# A nanobody interface on a bacterial ribosomal subunit interface protein

The target is a bacterial ribosomal subunit interface protein, or possibly one domain of it. The site comprises its N-terminal strand, the following loop and a helix rich in charged side chains.

Target sequence: MQIQINTDNSLQGQENLADAVEREIHAVLGRFSDRITRIEVHLGDTNGAKHGGDDKRCLIEVRLAGRKPETVTEQAESVGLALGGAARKMARLLETAVGKTESAKGGETIRRTDQFG

Starting nanobody (VHH): QWQLVESGGGLVQAGGSLRLSCTASGRTISNATMGWYRQTAGNEREWVAYIYPDGSTVYADSVKGRFTISRDNAKNTVYLQMNSLKPEDTAVYYCAARRRQSGTIVLSEASYSWGQGTPVTVSS

Here is the predicted structure of the unmutated complex.
Amino acid sequence: MQIQINTDNSLQGQENLADAVEREIHAVLGRFSDRITRIEVHLGDTNGAKHGGDDKRCLIEVRLAGRKPETVTEQAESVGLALGGAARKMARLLETAVGKTESAKGGETIRRTDQFG
Amino acid sequence: QWQLVESGGGLVQAGGSLRLSCTASGRTISNATMGWYRQTAGNEREWVAYIYPDGSTVYADSVKGRFTISRDNAKNTVYLQMNSLKPEDTAVYYCAARRRQSGTIVLSEASYSWGQGTPVTVSS
Repeated sequence: MQIQINTDNSLQGQENLADAVEREIHAVLGRFSDRITRIEVHLGDTNGAKHGGDDKRCLIEVRLAGRKPETVTEQAESVGLALGGAARKMARLLETAVGKTESAKGGETIRRTDQFG
Repeated sequence: QWQLVESGGGLVQAGGSLRLSCTASGRTISNATMGWYRQTAGNEREWVAYIYPDGSTVYADSVKGRFTISRDNAKNTVYLQMNSLKPEDTAVYYCAARRRQSGTIVLSEASYSWGQGTPVTVSS
């Protein structure tokens, strides 16, 4: 499972942000890791937030083998809350998507043993 | 670049305990994310736990409450305390290390340095 992390300039200097994303993704989405090919996480400030209430945003896109990508967004007052909320929304979507398919294989050759997972 | 050496694996009865160690050389682990993975024959590696430079931890659901990851930066060593072991915990356990990162990045297996593995066998 590959994780791409994109951050706005206001967040670029935070060395522990990749750690926080990795921790949350594994904690909340790790049980789907055999179905996931790629996760993209986008973190930033919302320029539309007038007050510091919900001025952080997290977008998560998950690419499943043989299925269309799923995308969620969350806004919150902190990066941690936005990330956690987005991850939980994604978990609920994946539970539904996986529950409706009984091991559907999009192409019959999901090939190559991945290096992981 | 880290050179990682795992130790502490072995044979143990179900319900028993083992403590794995991973000693790093070549570079300090003070600012590294450290982790443990495990692999059974014919299967892909399974993530077990991470410990971050700030001391925070995360565990796979299959090991929560039984395993504890810890770090000792002065000894350049990471530990995995494994309690209440089950036959399903039988695997080769690998230590992993990556740098603390910022900005736009991609995290994958290639982002980590890996140890050689230490085998653990839990008999019923």

Residues are numbered sequentially along each chain, not by an antibody scheme. In the starting design, the binder's CDR3 pairs with the target strand through backbone hydrogen bonds, Ile105 with target Ile5 and Leu107 with target Ile3. All three CDRs and framework Trp47 meet the target helix, around Asp19, Glu22, Arg23 and His26.

Every structure and outcome here is computed, and no affinity has been measured. Each step applies one or more swaps to the incumbent, the best design so far.

## Aromatic residues facing the helix

Step 1 makes the swap Tyr112→Thr in CDR3, where the tyrosine hydrogen bonds to target Glu22. Predicted affinity falls sharply, and the starting design is retained. The variant cannot be placed reliably on the target. Threonine is probably too short to reach the glutamate, and the ring may also support the shape of CDR3.

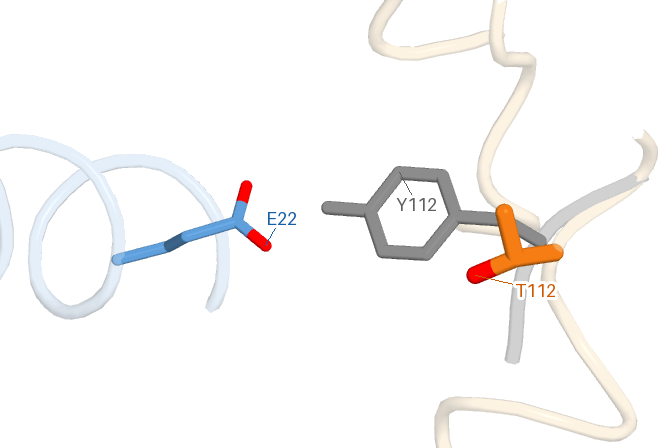
Tyr112→Thr near target Glu22, with the variant laid onto the earlier design's pose, the old side chain in gray, the new one in orange and the target in blue. Only one of the repeated predictions is pictured each time, with dashes for its possible hydrogen bonds; the text follows the consensus of the predictions, so the two can differ.

Step 2 tests Tyr52→Phe in CDR2. The tyrosine lies against target Asp19 and Arg23 and hydrogen bonds to Glu22 and the Arg23 backbone. The swap is expected to enhance affinity and is carried forward. Phe52 rests against the same target residues without the hydrogen bonds, which suggests that here those bonds do not repay the cost of stripping water from the hydroxyl.

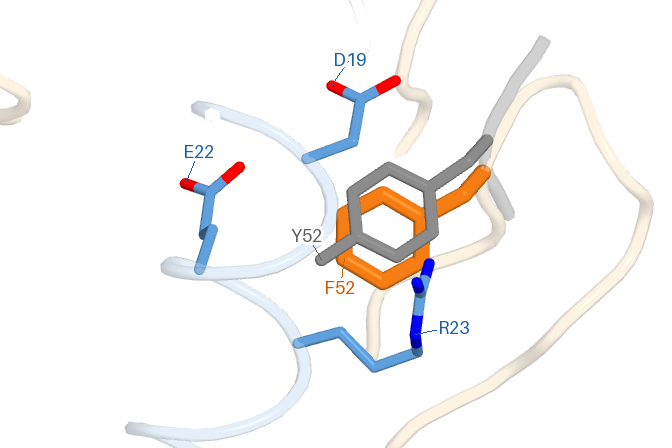
Tyr52→Phe beside target Asp19, Glu22 and Arg23.

Step 3 applies Tyr50→Phe to a neighbouring CDR2 ring, which contacts target Glu22 and His26 and, in the incumbent, hydrogen bonds to Glu22. Predicted affinity rises, and the variant becomes the incumbent. Phe50 still touches both residues, so nonpolar contact appears to be the useful part of this side chain.

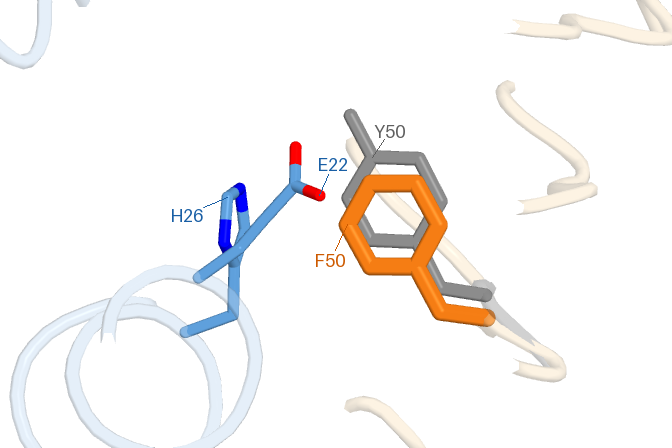
Tyr50→Phe beside target Glu22 and His26.

Step 4 introduces Phe52→Tyr, adding a hydroxyl to the ring that covers target Asp19, Glu22 and Arg23. This is predicted to diminish binding, and Phe52 stays. The tyrosine contacts Asp19 and Arg23 and bonds to the Arg23 backbone, but does not engage Glu22. Its hydroxyl may be poorly compensated for burial in this setting.

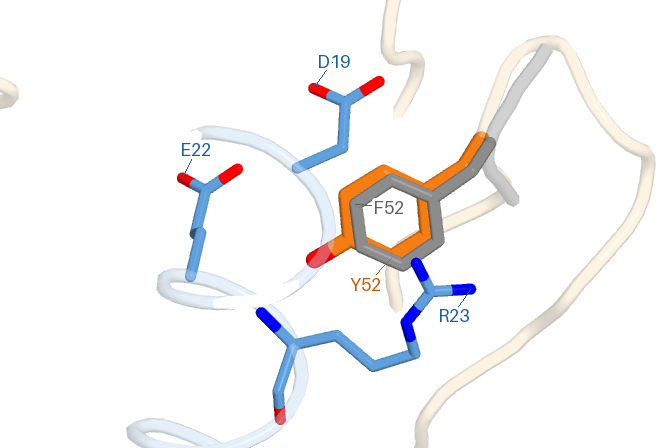
Phe52→Tyr with target Asp19, Glu22 and Arg23.

## Around the charged residues of the helix

Step 5 combines Phe52→Asn with Arg98→Lys. Phe52 lies over target Asp19, Glu22 and Arg23, while Arg98 in CDR3 forms salt bridges with Asp19 and Glu22. The pair is predicted to be very harmful and is discarded. No dependable bound arrangement emerges. Asparagine lacks the ring's broad surface, and lysine spans two carboxylates less readily than arginine, but neither swap can be singled out.

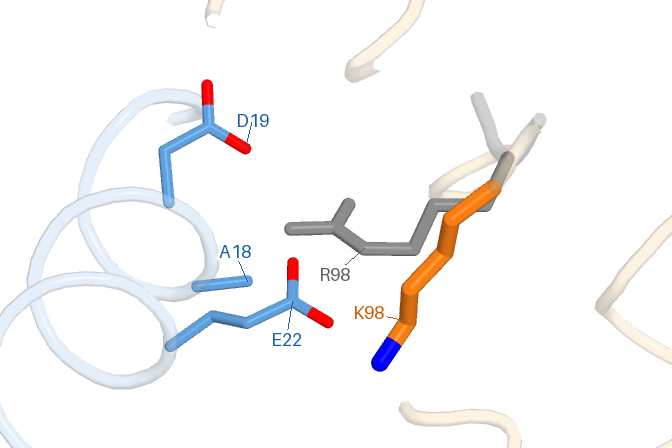
Arg98→Lys near target Ala18, Asp19 and Glu22, with the variant laid onto the earlier design's pose.

Step 6 makes Ser56→Trp in CDR2, replacing a serine that hydrogen bonds to target Arg23. The swap is expected to reduce affinity greatly and is dropped. The variant's position on the target is uncertain. Loss of the serine's bond and the difficulty of fitting an indole beside the arginine are both plausible causes.

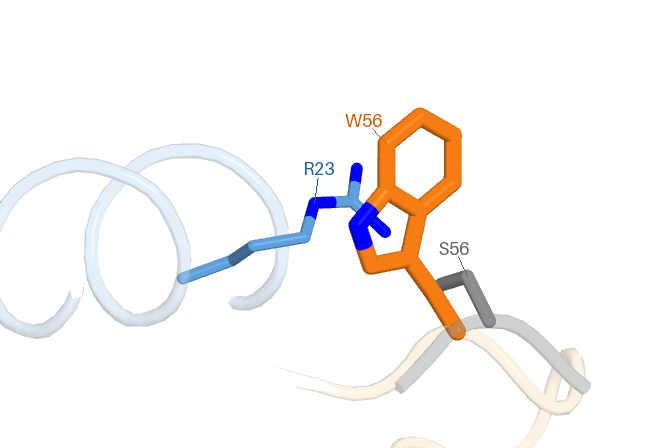
Ser56→Trp beside target Arg23.

## CDR3 along the strand and loop

Step 7 tests Gly103→Ala, where the binder's glycine only grazes target Ile5 and Thr7. Predicted affinity falls, so the glycine is kept. Ala103 finds no lasting partner on the target, although binder Arg100 gains a hydrogen bond to target Asn16. CDR3 may need a backbone conformation here that glycine adopts most easily.

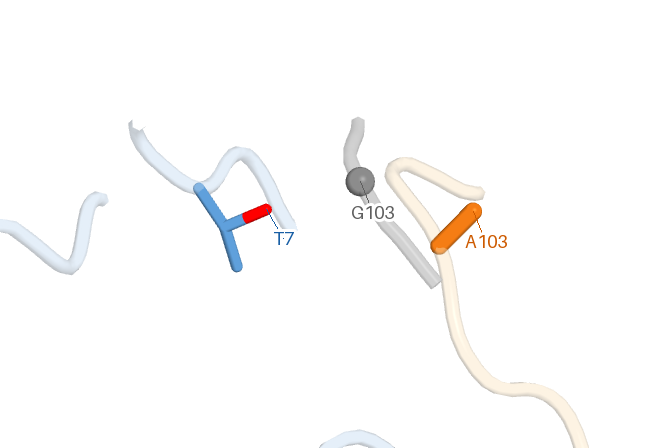
Gly103→Ala near target Thr7.

Step 8 makes Ser111→Asn at a CDR3 position with no persistent target contact. It is predicted to be harmful and is not adopted. Asn111 likewise stays clear of the target. Elsewhere, binder Thr33 loses its hydrogen bond to target Asp19, while binder Ser56 and Leu107 settle against target Arg23 and Ile3, respectively. These mixed shifts do not clearly explain the result.

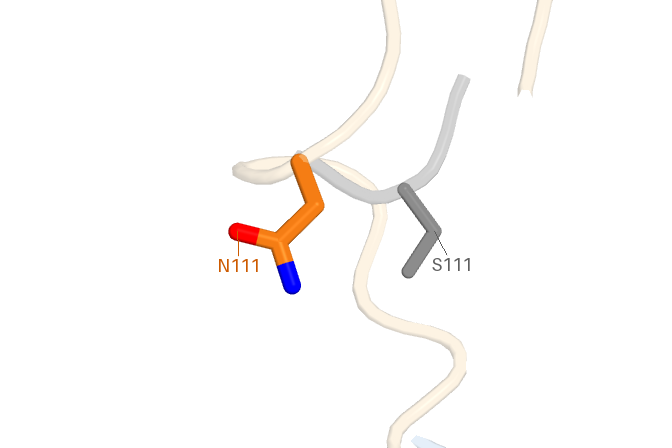
Ser111→Asn, with no target residue close enough to be drawn.

Step 9 pairs Ser102→Lys with Val106→Thr. The serine touches Gly13 and Glu15 in the target loop, and the valine touches Gln2 and Gln4 in the target strand. Together the swaps are predicted to boost binding, and both enter the incumbent. Lys102 keeps the serine's contacts, while Thr106 stays against Gln2 and hydrogen bonds to Gln4. Further hydrogen bonds join the backbones of binder Gly103 and target Gln12, binder Thr104 and the target Thr7 backbone, and the binder Ile105 backbone and target Gln4. Threonine keeps valine's strand-favoring branched shape and offers a hydroxyl to the glutamine, which may tighten the pairing, though this step alone cannot separate the swaps.

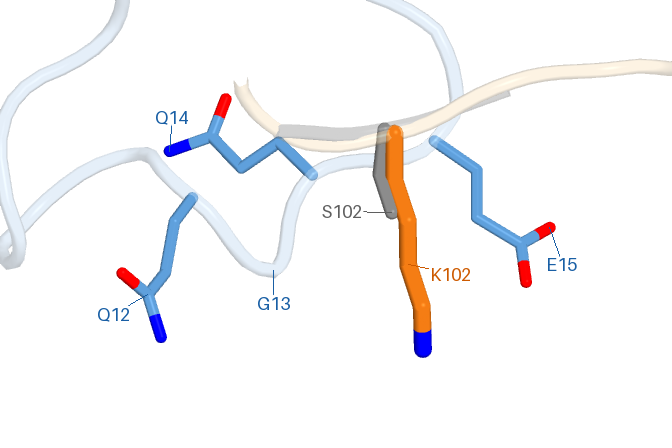
Ser102→Lys beside target Gln12, Gly13, Gln14 and Glu15.

## CDR1 and the acidic patch

Step 10 introduces Thr33→Arg in CDR1, where the threonine hydrogen bonds to target Asp19. The swap is predicted to be helpful and is carried forward. Arg33 instead lies against target Glu22 and forms a salt bridge with it. Binder Trp47 gains contact with target Gly30, binder Ser56 presses on target Arg23, and binder Val58 shifts from Arg23 to target His26. A long, positively charged side chain probably complements this acidic patch better than a short, neutral one.

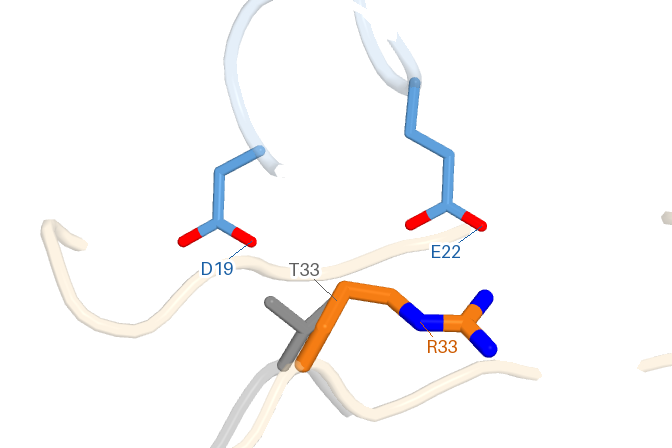
Thr33→Arg beside target Asp19 and Glu22.

## The CDR2 and CDR3 surfaces

Step 11 combines Ser56→Phe with Ile105→Val. Ser56 touches and hydrogen bonds to target Arg23, while Ile105 rests on target Ile5 and bonds through its backbone to Gln4 and Ile5. The combination is expected to reduce affinity, and neither swap is kept. Val105 preserves the isoleucine's contacts. Phe56 touches Arg23 without a hydrogen bond, and binder Asp54 gains a salt bridge to that arginine. The lost serine bond is a possible cause, but the smaller side chain at 105 could also contribute.

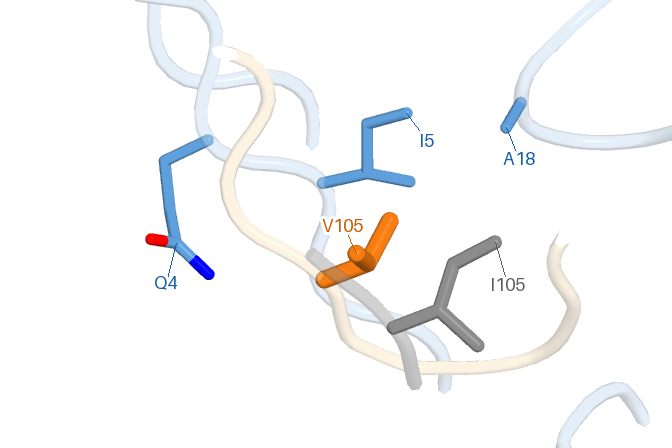
Ile105→Val beside target Gln4, Ile5 and Ala18.

Step 12 tests Gly103→Leu, with the glycine now bonded backbone to backbone with target Gln12. Predicted affinity falls steeply, and the incumbent stands. Leu103 touches Gln12 but loses that bond, and binder Ile105 and Thr106 lose their hydrogen bonds to target Gln4. Binder Lys102 leaves target Gly13 and gains a salt bridge with Glu15. The added side chain seems to disturb the fit of CDR3 well beyond its own position.

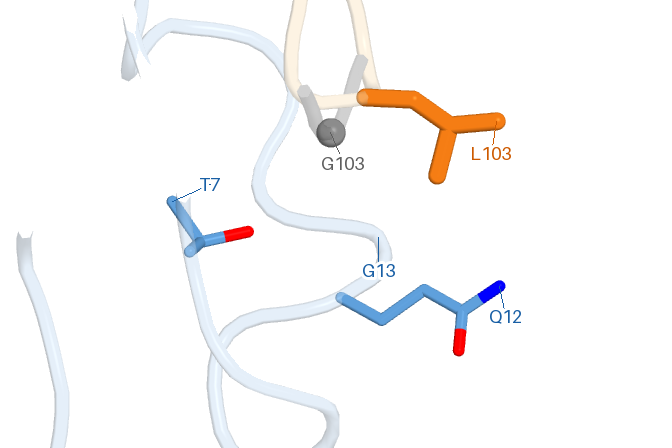
Gly103→Leu near target Thr7, Gln12 and Gly13.

Step 13 applies Phe52→Tyr to the present incumbent, in which the ring still covers target Asp19, Glu22 and Arg23. The swap is predicted to be harmless but brings no gain, so Phe52 remains. Tyr52 keeps these contacts and hydrogen bonds to Glu22 and the Arg23 backbone, while binder Val58 regains contact with Arg23. Unlike in step 4, the tyrosine engages Glu22, and in these surroundings its bonds may just offset the cost of burying the hydroxyl.

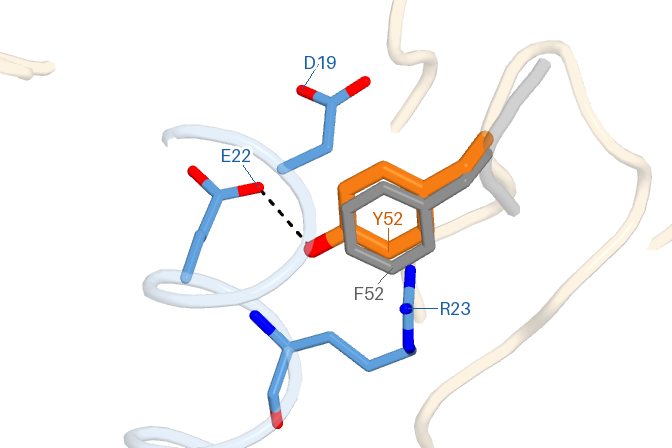
Phe52→Tyr beside target Asp19, Glu22 and Arg23.

Step 14 makes Ser56→Tyr, at the serine that touches and hydrogen bonds to target Arg23. This is predicted to diminish binding and is set aside. Tyr56 leans on Arg23 without the hydrogen bond. Binder Asp54 and Val58 pick up contacts with that arginine, and binder Trp47 bonds to target Ser33, but binder Lys102 leaves target Gly13 and binder Ile105 loses its bond to target Gln4. Taken with steps 6 and 11, this suggests that a small polar residue suits position 56 better than a ring.

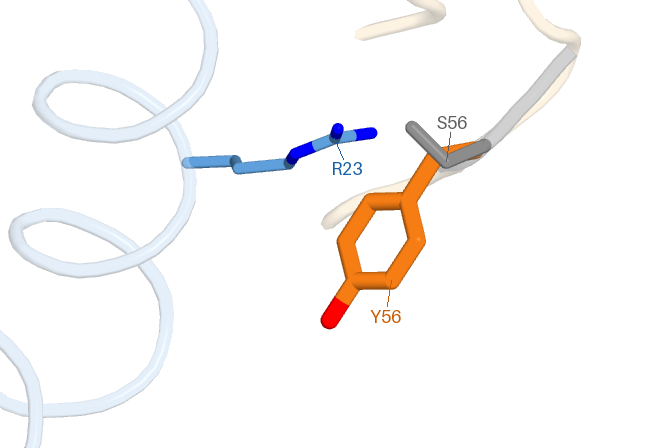
Ser56→Tyr beside target Arg23.

Step 15 introduces Gly103→Gln, placing a polar side chain on the residue whose backbone pairs with target Gln12. The swap is predicted to be strongly harmful, and glycine is retained. Gln103 has no stable contact with the target, and binder Lys102 loses touch with target Gly13. Since small, hydrophobic and polar replacements all fare worse, the position probably depends on glycine's backbone freedom or lack of bulk.

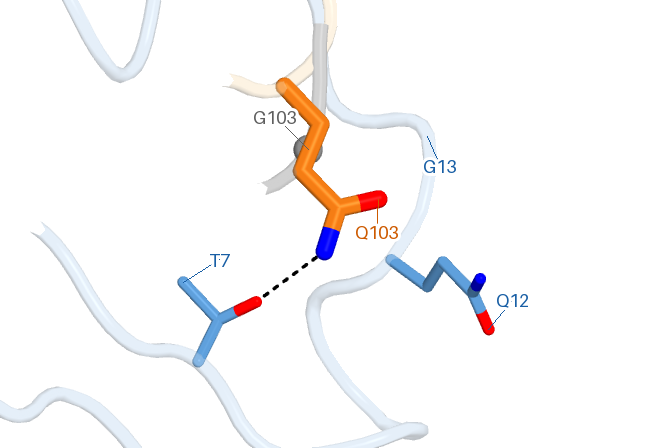
Gly103→Gln near target Thr7, Gln12 and Gly13, with the old binder laid onto the new pose.

Step 16 tests Phe50→Leu, where the ring lies against target Glu22 and His26. Predicted affinity is essentially unchanged, and the incumbent keeps Phe50. Leu50 touches the same residues. Binder Asp54 gains a salt bridge with target Arg23, while binder Arg33 keeps its salt bridge to Glu22 but no longer lies closely against it. Hydrophobic bulk appears sufficient here, with no need for aromaticity.

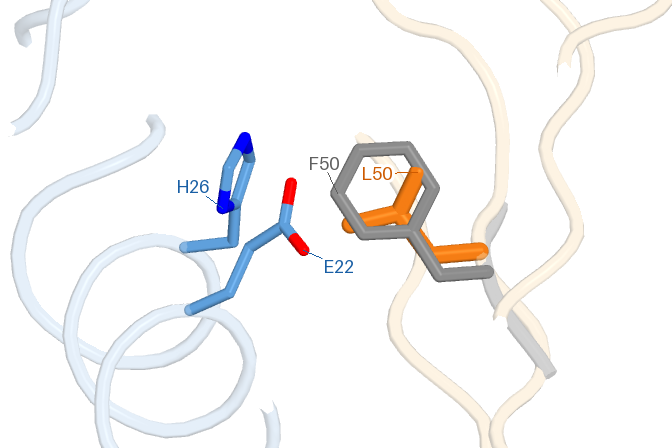
Phe50→Leu beside target Glu22 and His26.

Step 17 makes Lys102→Ser, at a lysine in contact with target Gly13 and Glu15. The swap is expected to leave affinity about level, and Lys102 stays. Ser102 touches only Glu15. The lysine thus seems dispensable, which points to Val106→Thr as the likely source of the gain in step 9.

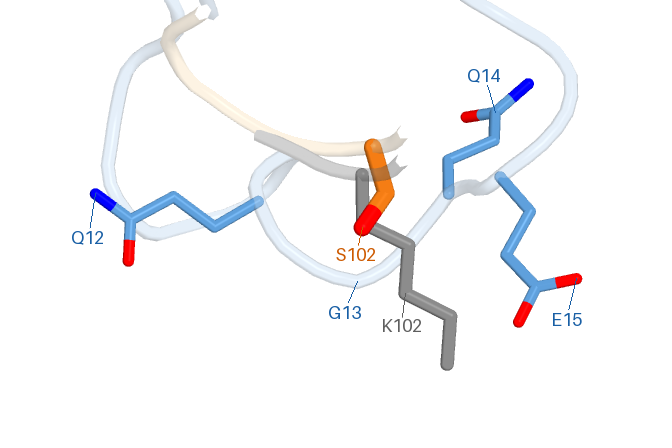
Lys102→Ser beside target Gln12, Gly13, Gln14 and Glu15.

## The whole interface

The best design overall carries Thr33→Arg, Tyr50→Phe, Tyr52→Phe, Ser102→Lys and Val106→Thr. Its predicted binding is far better than that of the starting nanobody, and its interface is modelled with confidence.

Final nanobody: QWQLVESGGGLVQAGGSLRLSCTASGRTISNARMGWYRQTAGNEREWVAFIFPDGSTVYADSVKGRFTISRDNAKNTVYLQMNSLKPEDTAVYYCAARRRQKGTITLSEASYSWGQGTPVTVSS

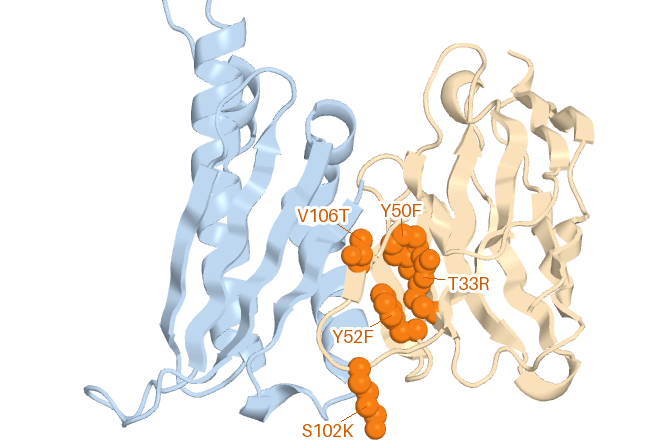
The whole final complex, with the target in pale blue, the binder in pale orange and the side chains that differ from the start as orange spheres.

On the target helix, the predictions favor positive charge beside nonpolar surface. Binder Arg98 pairs with target Asp19 and Glu22, and binder Arg33 with Glu22. Binder position 50 suits phenylalanine or leucine, and position 52 suits phenylalanine, which tyrosine at best matches. Serine is preferred at binder position 56, next to target Arg23, while binder Trp47 and Val58, neither of them varied, cover the region around target His26.

Along the target strand and loop, the predictions favor an undisturbed CDR3 backbone. Binder Ile105 and Leu107 pair with the strand, glycine at 103 bonds to target Gln12, and threonine at 106 supplies a hydroxyl for target Gln4. Binder position 102 accepts lysine or serine.

The predictions argue against adding a side chain at binder position 103, placing an aromatic ring at 56, or combining Phe52→Asn with Arg98→Lys. They also disfavor Ser111→Asn and Tyr112→Thr, although neither position has a steady target contact in the final complex. Extra hydrogen bonds or salt bridges do not by themselves raise predicted affinity, and they appear to help only when the surrounding packing and backbone pairing are preserved.